The target is the rRNA maturation RNase YbeY from the Parcubacteria group.

Target sequence (residues cited without a prefix): MKVLVESLDARLDHLKPAVKKTAIKVAGFLKQKNVYLEVCLLPTRLMNKNVLSFPAPKGFPRPDIKGRWLGEIYLNPSYIKENGENLVFMLIHGFLHLLGYMHDKKSDRIKMQNKEKELLQFLRIKL

Starting antibody Fv (heavy chain H: and light chain L:, each numbered sequentially): VH: EVQLVESGGGLVQPGGSLRLSCAASGFTLSDYEMHWVRQAPGKGLEWVAYISTSDGTTYYADSVKGRFTISADTSKNTAYLQMNSLRAEDTAVYYCARALDTWGDGLSLSFQLGYWGQGTLVTVSS VL: DIQMTQSPSSLSASVGDRVTITCRASQSFSLFLAWYQQKPGKAPKLLIYSGSNLQSGVPSRFSGSRSGTDFTLTISSLQPEDFATYYCQQLYSDTLTFGQGTKVEIK

A model of the two together, with the target as the first chain:
Amino acid sequence: MKVLVESLDARLDHLKPAVKKTAIKVAGFLKQKNVYLEVCLLPTRLMNKNVLSFPAPKGFPRPDIKGRWLGEIYLNPSYIKENGENLVFMLIHGFLHLLGYMHDKKSDRIKMQNKEKELLQFLRIKL
Amino acid sequence: EVQLVESGGGLVQPGGSLRLSCAASGFTLSDYEMHWVRQAPGKGLEWVAYISTSDGTTYYADSVKGRFTISADTSKNTAYLQMNSLRAEDTAVYYCARALDTWGDGLSLSFQLGYWGQGTLVTVSS
Amino acid sequence: DIQMTQSPSSLSASVGDRVTITCRASQSFSLFLAWYQQKPGKAPKLLIYSGSNLQSGVPSRFSGSRSGTDFTLTISSLQPEDFATYYCQQLYSDTLTFGQGTKVEIK
């Protein structure tokens, strides 16, 4: 697995190593092979939500990518902290969305929530 | 129809001051972010200033910090650029521009310059 | 403020040619990258926002692509009305920067 983590605010740069390490562990647990993921850390002035996920768009060539491009996860660490939320959980949540997990229907929510619990346990994250 | 009309350009001596106006129509100024961008004769585009009309936050290019001030008067639907301590290198056509939108899918569109005025020429010369 | 590295500075092409223009950005995410067209004596016009989205009224012959921090504007079949100067623009930190421009001349 390859993960690119970038920050569009220098005050968020210190989070990049932990986010990258976490994303690699999540992919391993979910048995994702030969995948490429991009994660961007944004300040609130550029993003008014906690997490957004965009599947790899069709019609936007990426000749630099080898393997399967999962897409992009955008995280707003300041918003997450200010709302009493957990950054690792939001990364997990965004990752599962790129893999097709949903929470529209009750059964979908239960499946996604169970997977989130498994990953938090694996990462030893206590909410 | 979105329209932006710049005014207030002209000839000014080095060290002088000038205030540019950007009259907006077809939209409410307080709903969008505004920018100034300049272009020296025969040269490329240079971003100058930004204002968030909702909270008053401003950003400036290093070349103009401390000399230029962007502002907005939402009651007149008009943005301004106050230019002080003018230099020869400030000679340019000055464009005002409106952001494409504030947000798209939770991400900022405030730095995508969707609409531009016709420009006003500022000449700084002795 | 540092300009983006844009290439070429100028090019000449025939109607129907495929034209590519490249900018090297300070960051790799297309969401904060835009392309503008400027015809002589006119204000710039937004072509592509967030790297790949066509602004209203822009023909589908215009498209974006990315390889690392290199962003490319492609005109798939050049038309006479595409004679213009093209600028890329990025947001980096709190600063917008433009490329130096690429003049496209039609032969």
């Amino acid at each position: 697995m390859k993960v690119l983590v970038e920050s569009l605010d220098a005050r968020l740069d210190h989070l990049k190593p932990a986010v990258k390490k976490t994303a690699i562990k999540v992919a391993g647990f979910l048995k994702q092979k030969n995948v490429y993921l991009e994660v961007c850390l944004l300040p609130t002035r550029l993003m008014n939500k906690n997490v957004l996920s965009f599947p790899a768009p069709k019609g936007f060539p990426r000749p630099d990518i080898k393997g399967r491009w999962l897409g992009e996860i955008y995280l707003n660490p300041s918003y997450i902290k200010e709302n009493g939320e957990n950054l690792v959980f939001m990364l997990i949540h965004g990752f599962l969305h790129l893999l097709g997990y949903m929470h529209d229907k009750k059964s979908d929510r239960i499946k996604m929530q169970n997977k989130e619990k498994e990953l938090l346990q694996f990462l030893r994250i206590k909410l | 129809e979105v329209q932006l009309v710049e005014s207030g350009g002209g000839l000014v001596q080095p060290g002088g001051s000038l205030r540019l106006s950007c009259a907006a129509s077809g939209f409410t100024l307080s709903d969008y972010e505004m920018h100034w961008v300049r272009q020296a004769p025969g040269k490329g585009l240079e971003w100058v200033a930004y204002i968030s009309t909702s909270d008053g936050t401003t950003y400036y290019a290093d070349s103009v910090k401390g000399r230029f001030t962007i502002s907005a008067d939402t009651s007149k639907n008009t943005a301004y650029l106050q230019m002080n301590s003018l230099r020869a290198e400030d000679t340019a056509v000055y464009y005002c521009a409106r952001a494409l939108d504030t947000w798209g899918d939770g991400l900022s569109l405030s730095f995508q310059l969707g609409y531009w005025g016709q420009g006003t020429l500022v000449t700084v010369s002795s | 403020d540092i300009q983006m590295t844009q290439s070429p500075s100028s090019l000449s092409a025939s109607v129907g040619d495929r034209v590519t223009i490249t900018c090297r950005a300070s960051q790799s995410f297309s969401l904060f990258l835009a392309w503008y067209q400027q015809k002589p004596g006119k204000a710039p016009k937004l072509l592509i926002y967030s790297g790949s989205n066509l602004q209203s009224g822009v023909p589908s012959r215009f498209s974006g692509s990315r390889s690392g921090t290199d962003f490319t504007l492609t005109i798939s079949s050049l038309q006479p009305e595409d004679f213009a100067t093209y600028y890329c623009q990025q947001l980096y930190s709190d600063t917008l920067t433009f490329g130096q421009g690429t003049k496209v001349e039609i032969k």

All structures and binding effects described here are computed predictions, not measurements.

## Mutant 1: H:p.Ser108Met

What H:p.Ser108Met does, basically, is reduce predicted binding. In CDR-H3, H:Ser108 rests against target Leu46, and their backbones share a hydrogen bond. Methionine keeps both interactions and reaches Arg45, but H:Trp103 loses Leu46. The longer side chain may disturb the loop's fit, outweighing new contacts elsewhere. The starting design remains the incumbent, the best so far.

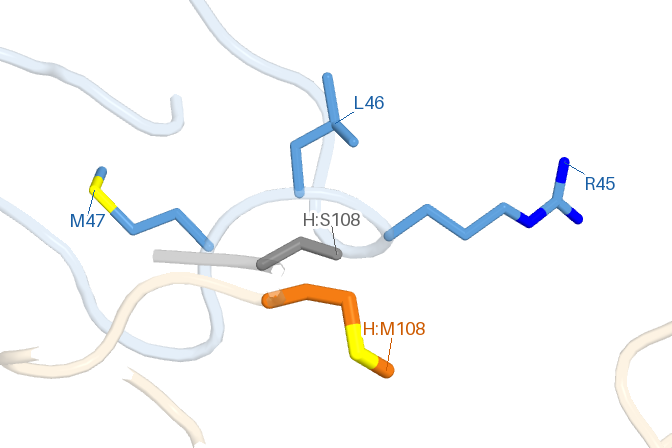
H:p.Ser108Met, with the old side chain gray, the new one orange, and target Arg45, Leu46 and Met47 blue. Throughout, dashed lines are the polar contacts of just the one model drawn; the text follows the consensus of the predictions, so the two can differ.

## Mutant 2: H:p.Tyr59Trp

Checked in silico, H:p.Tyr59Trp looks like a wash. This CDR-H2 tyrosine only grazes Arg45, and the larger tryptophan ring does no more. Elsewhere, H:Asp105 slips off Phe54 at no evident cost. Tyrosine stays.

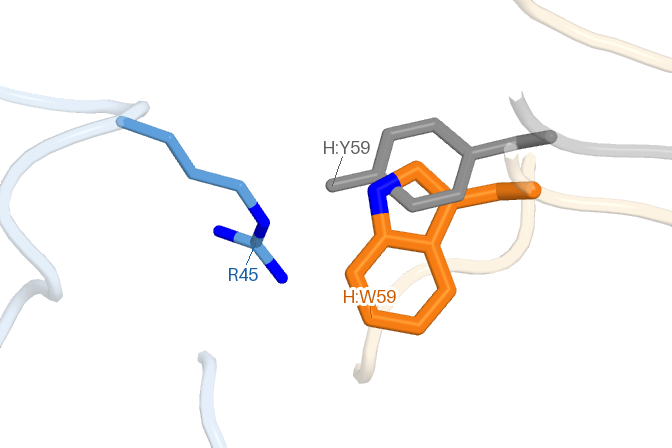
H:p.Tyr59Trp beside target Arg45.

## Mutant 3: H:p.Leu107Ile

The H:p.Leu107Ile variant shows improved predicted binding and becomes the incumbent. This CDR-H3 leucine sits in a hydrophobic patch formed by Met47, Leu52, Phe54 and Tyr74. Isoleucine keeps all but Tyr74, while H:Tyr59 settles against Arg45 and H:Asp105 leaves Phe54. Branching closer to the backbone may suit the loop's shape, but the contacts alone do not explain the gain.

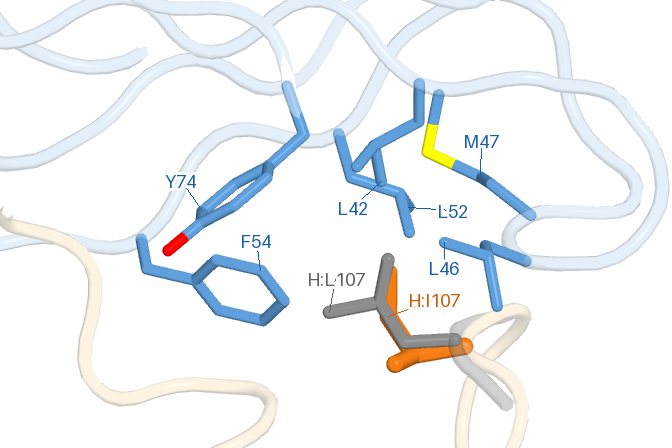
H:p.Leu107Ile among target Met47, Leu52, Phe54 and Tyr74.

## Mutant 4: H:p.Asp105Gln

In essence, H:p.Asp105Gln leaves predicted binding as it was. The CDR-H3 aspartate only brushes Lys49 and Leu52, and glutamine brushes just Leu52. The negative charge seems to contribute little despite the nearby lysine, and the incumbent stands.

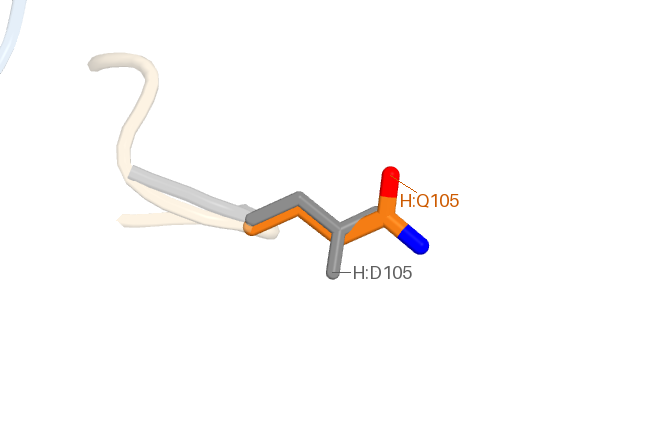
H:p.Asp105Gln, with no target residue near enough to draw.

## Mutant 5: H:p.Gly106Thr

In the model, H:p.Gly106Thr looks like a severe downgrade. H:Gly106 ties CDR-H3 to Asn48 through a hydrogen bond between backbones. Threonine makes no lasting target contact, and H:Trp103 loses Leu46 and Met47. Glycine can adopt backbone angles that a β-branched residue resists, so the mutation probably distorts the loop. Glycine is kept.

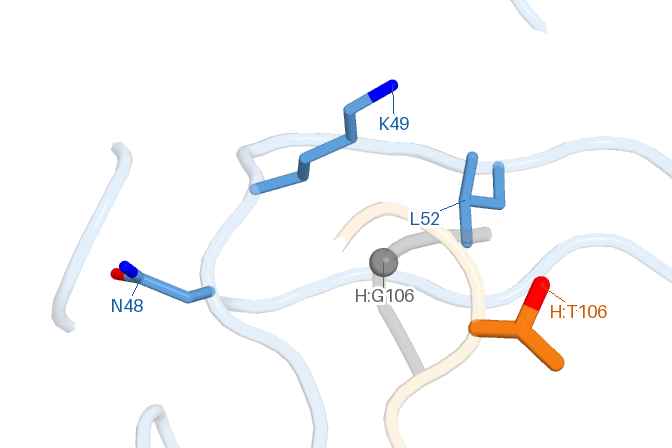
H:p.Gly106Thr near target Asn48, Lys49 and Leu52.

## Mutant 6: L:p.Leu31Arg

The L:p.Leu31Arg variant shows stronger computed binding and joins H:Ile107 in the incumbent. Leucine at this CDR-L1 position touches only Tyr74. Arginine keeps that contact, extends to Phe54 and forms a salt bridge with Glu72. H:Ile107 also reaches Tyr74, and H:Asp105 returns to Phe54. Arginine plausibly suits this spot because its long chain can lie along aromatic rings while its positive tip approaches an acid.

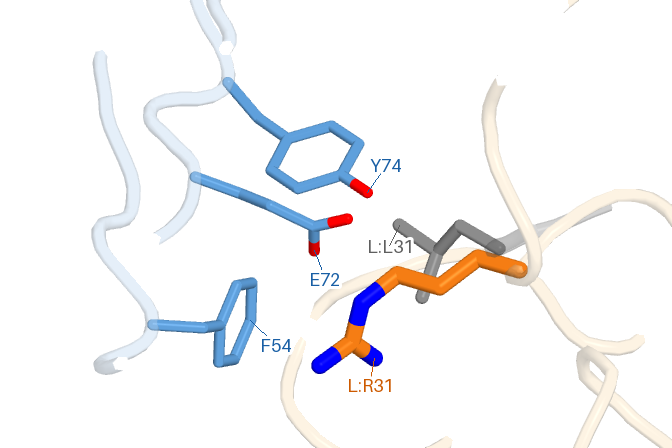
L:p.Leu31Arg with target Phe54, Glu72 and Tyr74.

## Mutant 7: L:p.Ser28Asp

What L:p.Ser28Asp does is leave modelled binding about level. In the incumbent, this CDR-L1 serine skims Leu4 and Glu6. Aspartate sits more firmly against Leu4 but brings its negative charge close to that of Glu6. The effects may cancel, and serine remains.

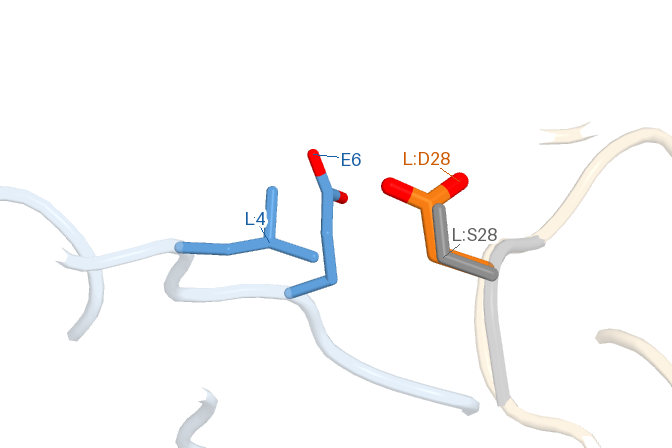
L:p.Ser28Asp beside target Leu4 and Glu6.

## Mutant 8: L:p.Ser93Arg

Checked computationally, L:p.Ser93Arg looks like an upgrade. The CDR-L3 serine makes only glancing contact with Leu8. Arginine hydrogen-bonds to the Ser7 backbone, lies against Ala10 and forms a salt bridge with Asp13. Its length and charge appear to recruit a surface that serine cannot reach. The incumbent now carries H:Ile107, L:Arg31 and L:Arg93.

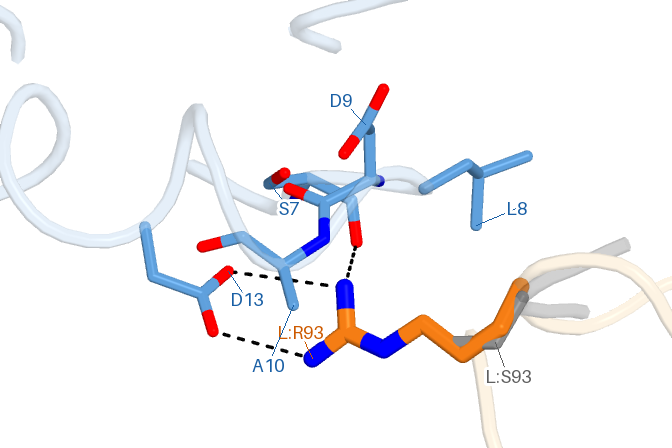
L:p.Ser93Arg with target Ser7, Leu8, Ala10 and Asp13.

## Mutant 9: L:p.Arg31Asn

The L:p.Arg31Asn variant shows sharply reduced predicted binding. Asparagine hydrogen-bonds to Tyr74 but gives up arginine's packing against Phe54 and Tyr74. L:Phe32 trades Leu42 for Tyr74, L:Ser28 loses its backbone hydrogen bond to Glu6, and L:Ser67 leaves Asp64. The Glu72 salt bridge is already absent from the incumbent's model, so arginine's reach across the aromatic rings may matter more than that pairing. Arginine stays.

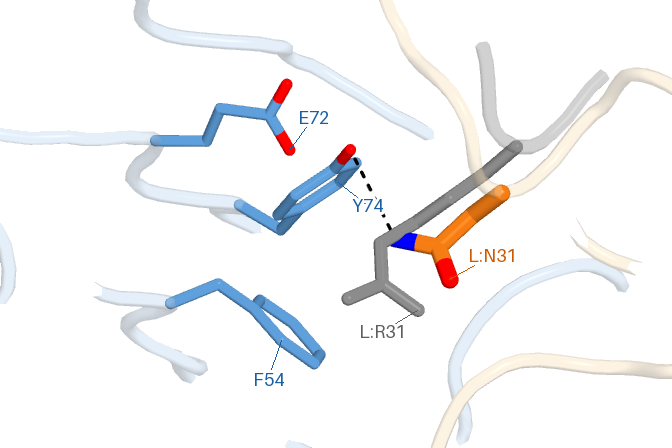
L:p.Arg31Asn near target Phe54, Glu72 and Tyr74.

## Mutant 10: H:p.Asp105Gly

Basically, H:p.Asp105Gly leaves expected binding where it was. The aspartate now leans on Phe54, whereas glycine scarcely reaches Phe54 or Leu52. Removing the side chain has no clear cost, which suggests that this contact is incidental. The incumbent is unchanged.

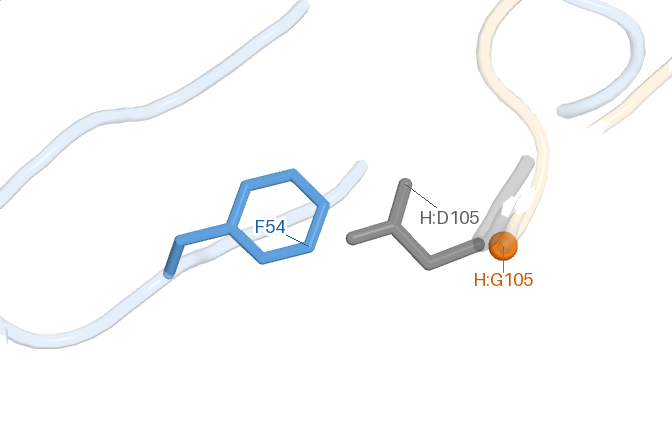
H:p.Asp105Gly beside target Phe54.

## Mutant 11: L:p.Phe29Leu

In silico, L:p.Phe29Leu looks like a draw and is not adopted. The CDR-L1 phenylalanine spreads over Glu6, Glu38, Val39, Cys40, Glu72 and Tyr74 on the target's strands. Leucine keeps Glu6 and Cys40 and adds Leu8. Nearby, L:Gln27 leaves Leu8 and hydrogen-bonds to Glu6 and the Ser7 backbone, while L:Ser28 loses a hydrogen bond to Glu6. This rearrangement may offset the smaller footprint.

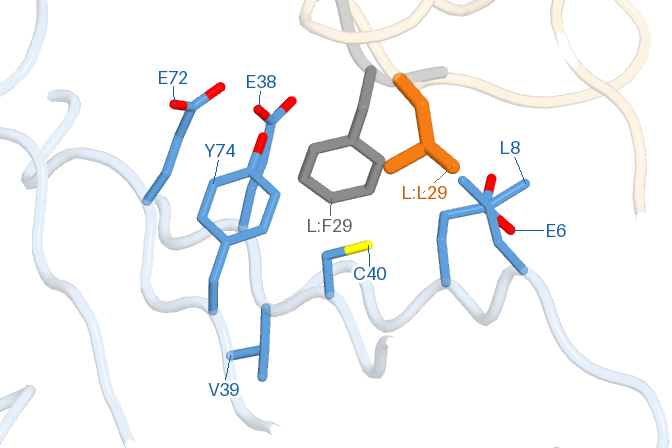
L:p.Phe29Leu among target Glu6, Leu8, Glu38, Cys40 and Tyr74.

## Mutant 12: L:p.Ser52Asn

The L:p.Ser52Asn variant shows essentially unchanged predicted binding. Serine and asparagine both rest against Phe60 from CDR-L2, and the amide finds no hydrogen-bond partner on the target. Serine is retained.

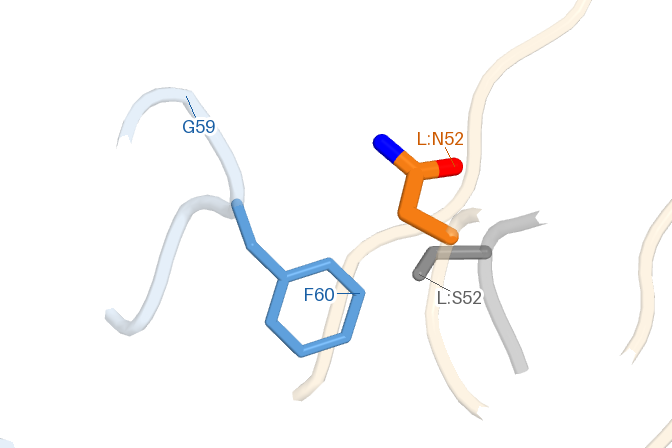
L:p.Ser52Asn near target Gly59 and Phe60.

## Mutant 13: H:p.Tyr59Asp

What H:p.Tyr59Asp does, on balance, is leave computed binding as it was. In the incumbent, tyrosine lies against Arg45 and hydrogen-bonds to it, while aspartate holds no stable target contact. Arg45 changes partners, dropping its salt bridge with L:Asp94 for one with H:Glu33 and engaging H:Tyr50. A substitute acid and tyrosine probably cover the loss. The incumbent holds.

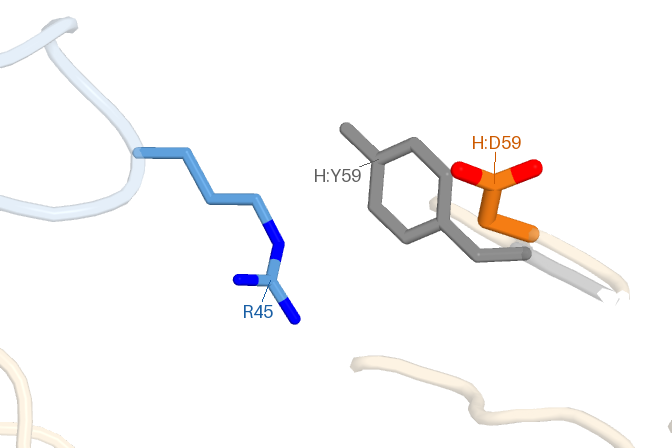
H:p.Tyr59Asp with target Arg45.

## Mutant 14: H:p.Asp105Tyr

Once modelled, H:p.Asp105Tyr looks neutral and is set aside. Tyrosine meets Phe54, as aspartate does, and its ring finds no further partner. With glutamine and glycine also tolerated, side-chain identity seems to matter little here.

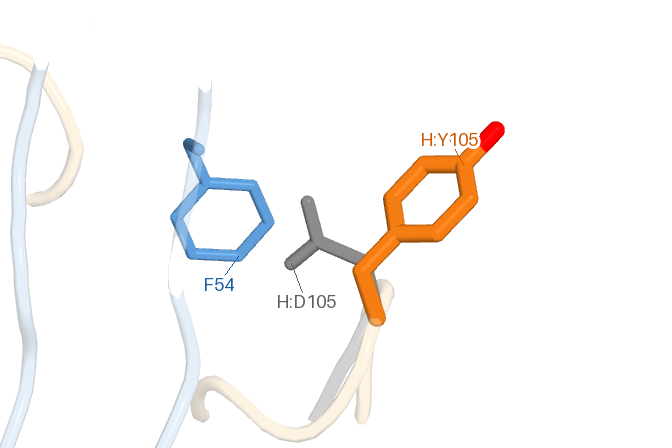
H:p.Asp105Tyr next to target Phe54.

## Mutant 15: L:p.Ser52Thr

The L:p.Ser52Thr variant shows about the same predicted binding as the incumbent. Threonine preserves serine's contact with Phe60, and its extra methyl group brings no evident benefit. Small polar residues appear interchangeable here, and serine stays.

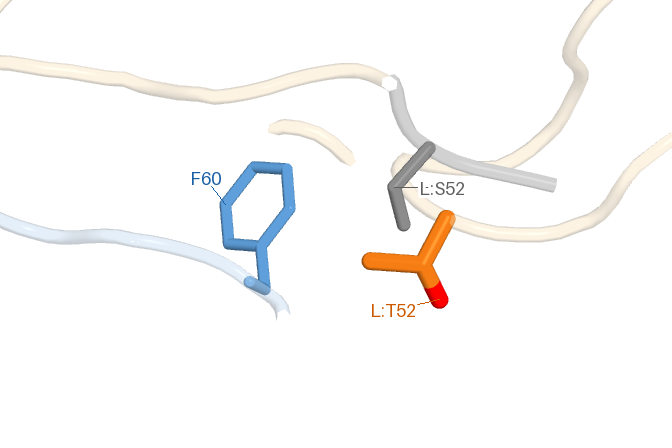
L:p.Ser52Thr beside target Phe60.

## Mutant 16: L:p.Phe29Ile

In effect, L:p.Phe29Ile leaves predicted binding level and is not carried forward. Like leucine, isoleucine swaps the ring's broad coverage for Glu6, Leu8 and Cys40. Meanwhile L:Ser30 gains Phe60 and L:Phe32 gains Leu46. A hydrophobic side chain over Glu6 and Cys40 may be enough when its neighbours can adjust.

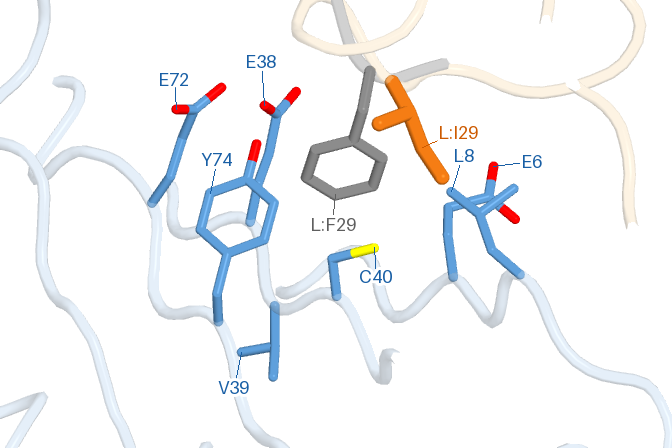
L:p.Phe29Ile among target Glu6, Leu8, Glu38, Cys40 and Tyr74.

## What the predictions favor

The best design is H:p.Leu107Ile/L:p.Leu31Arg/L:p.Ser93Arg. It is predicted to bind far better than the starting Fv, and its interface is modelled with confidence.

Final sequence: VH: EVQLVESGGGLVQPGGSLRLSCAASGFTLSDYEMHWVRQAPGKGLEWVAYISTSDGTTYYADSVKGRFTISADTSKNTAYLQMNSLRAEDTAVYYCARALDTWGDGISLSFQLGYWGQGTLVTVSS VL: DIQMTQSPSSLSASVGDRVTITCRASQSFSRFLAWYQQKPGKAPKLLIYSGSNLQSGVPSRFSGSRSGTDFTLTISSLQPEDFATYYCQQLYRDTLTFGQGTKVEIK

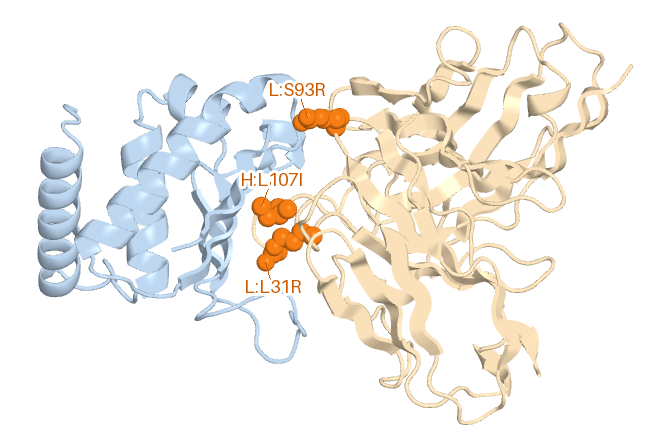
The final complex, with the target pale blue, the binder pale orange and the side chains that differ from the start as orange spheres.

In CDR-H3, the predictions favor a loop that pairs its backbone with target Leu46 and Asn48, using glycine at H:106 and a small serine at H:108. Between them, isoleucine is preferred to leucine against Met47, Leu52 and Phe54. On the light chain, they favor long, positive side chains: L:Arg31 across Phe54 and Tyr74, and L:Arg93 reaching Asp13.

H:Trp103, H:Phe111 and L:Leu91 surround Leu46, L:Phe32 covers Leu8 and Leu42, and salt bridges join framework L:Arg66 to Glu38 and L:Asp94 to Arg45. No mutant tests these binder residues, so their importance is inferred from contacts alone.

There is more freedom at L:29, which accepts phenylalanine, leucine or isoleucine, at L:52, which accepts small polar residues, and at H:59, H:105 and L:28, where the tested mutations make little predicted difference. The changes to avoid are added bulk at H:108 and, above all, a branched residue in place of H:Gly106 or a short polar one in place of L:Arg31.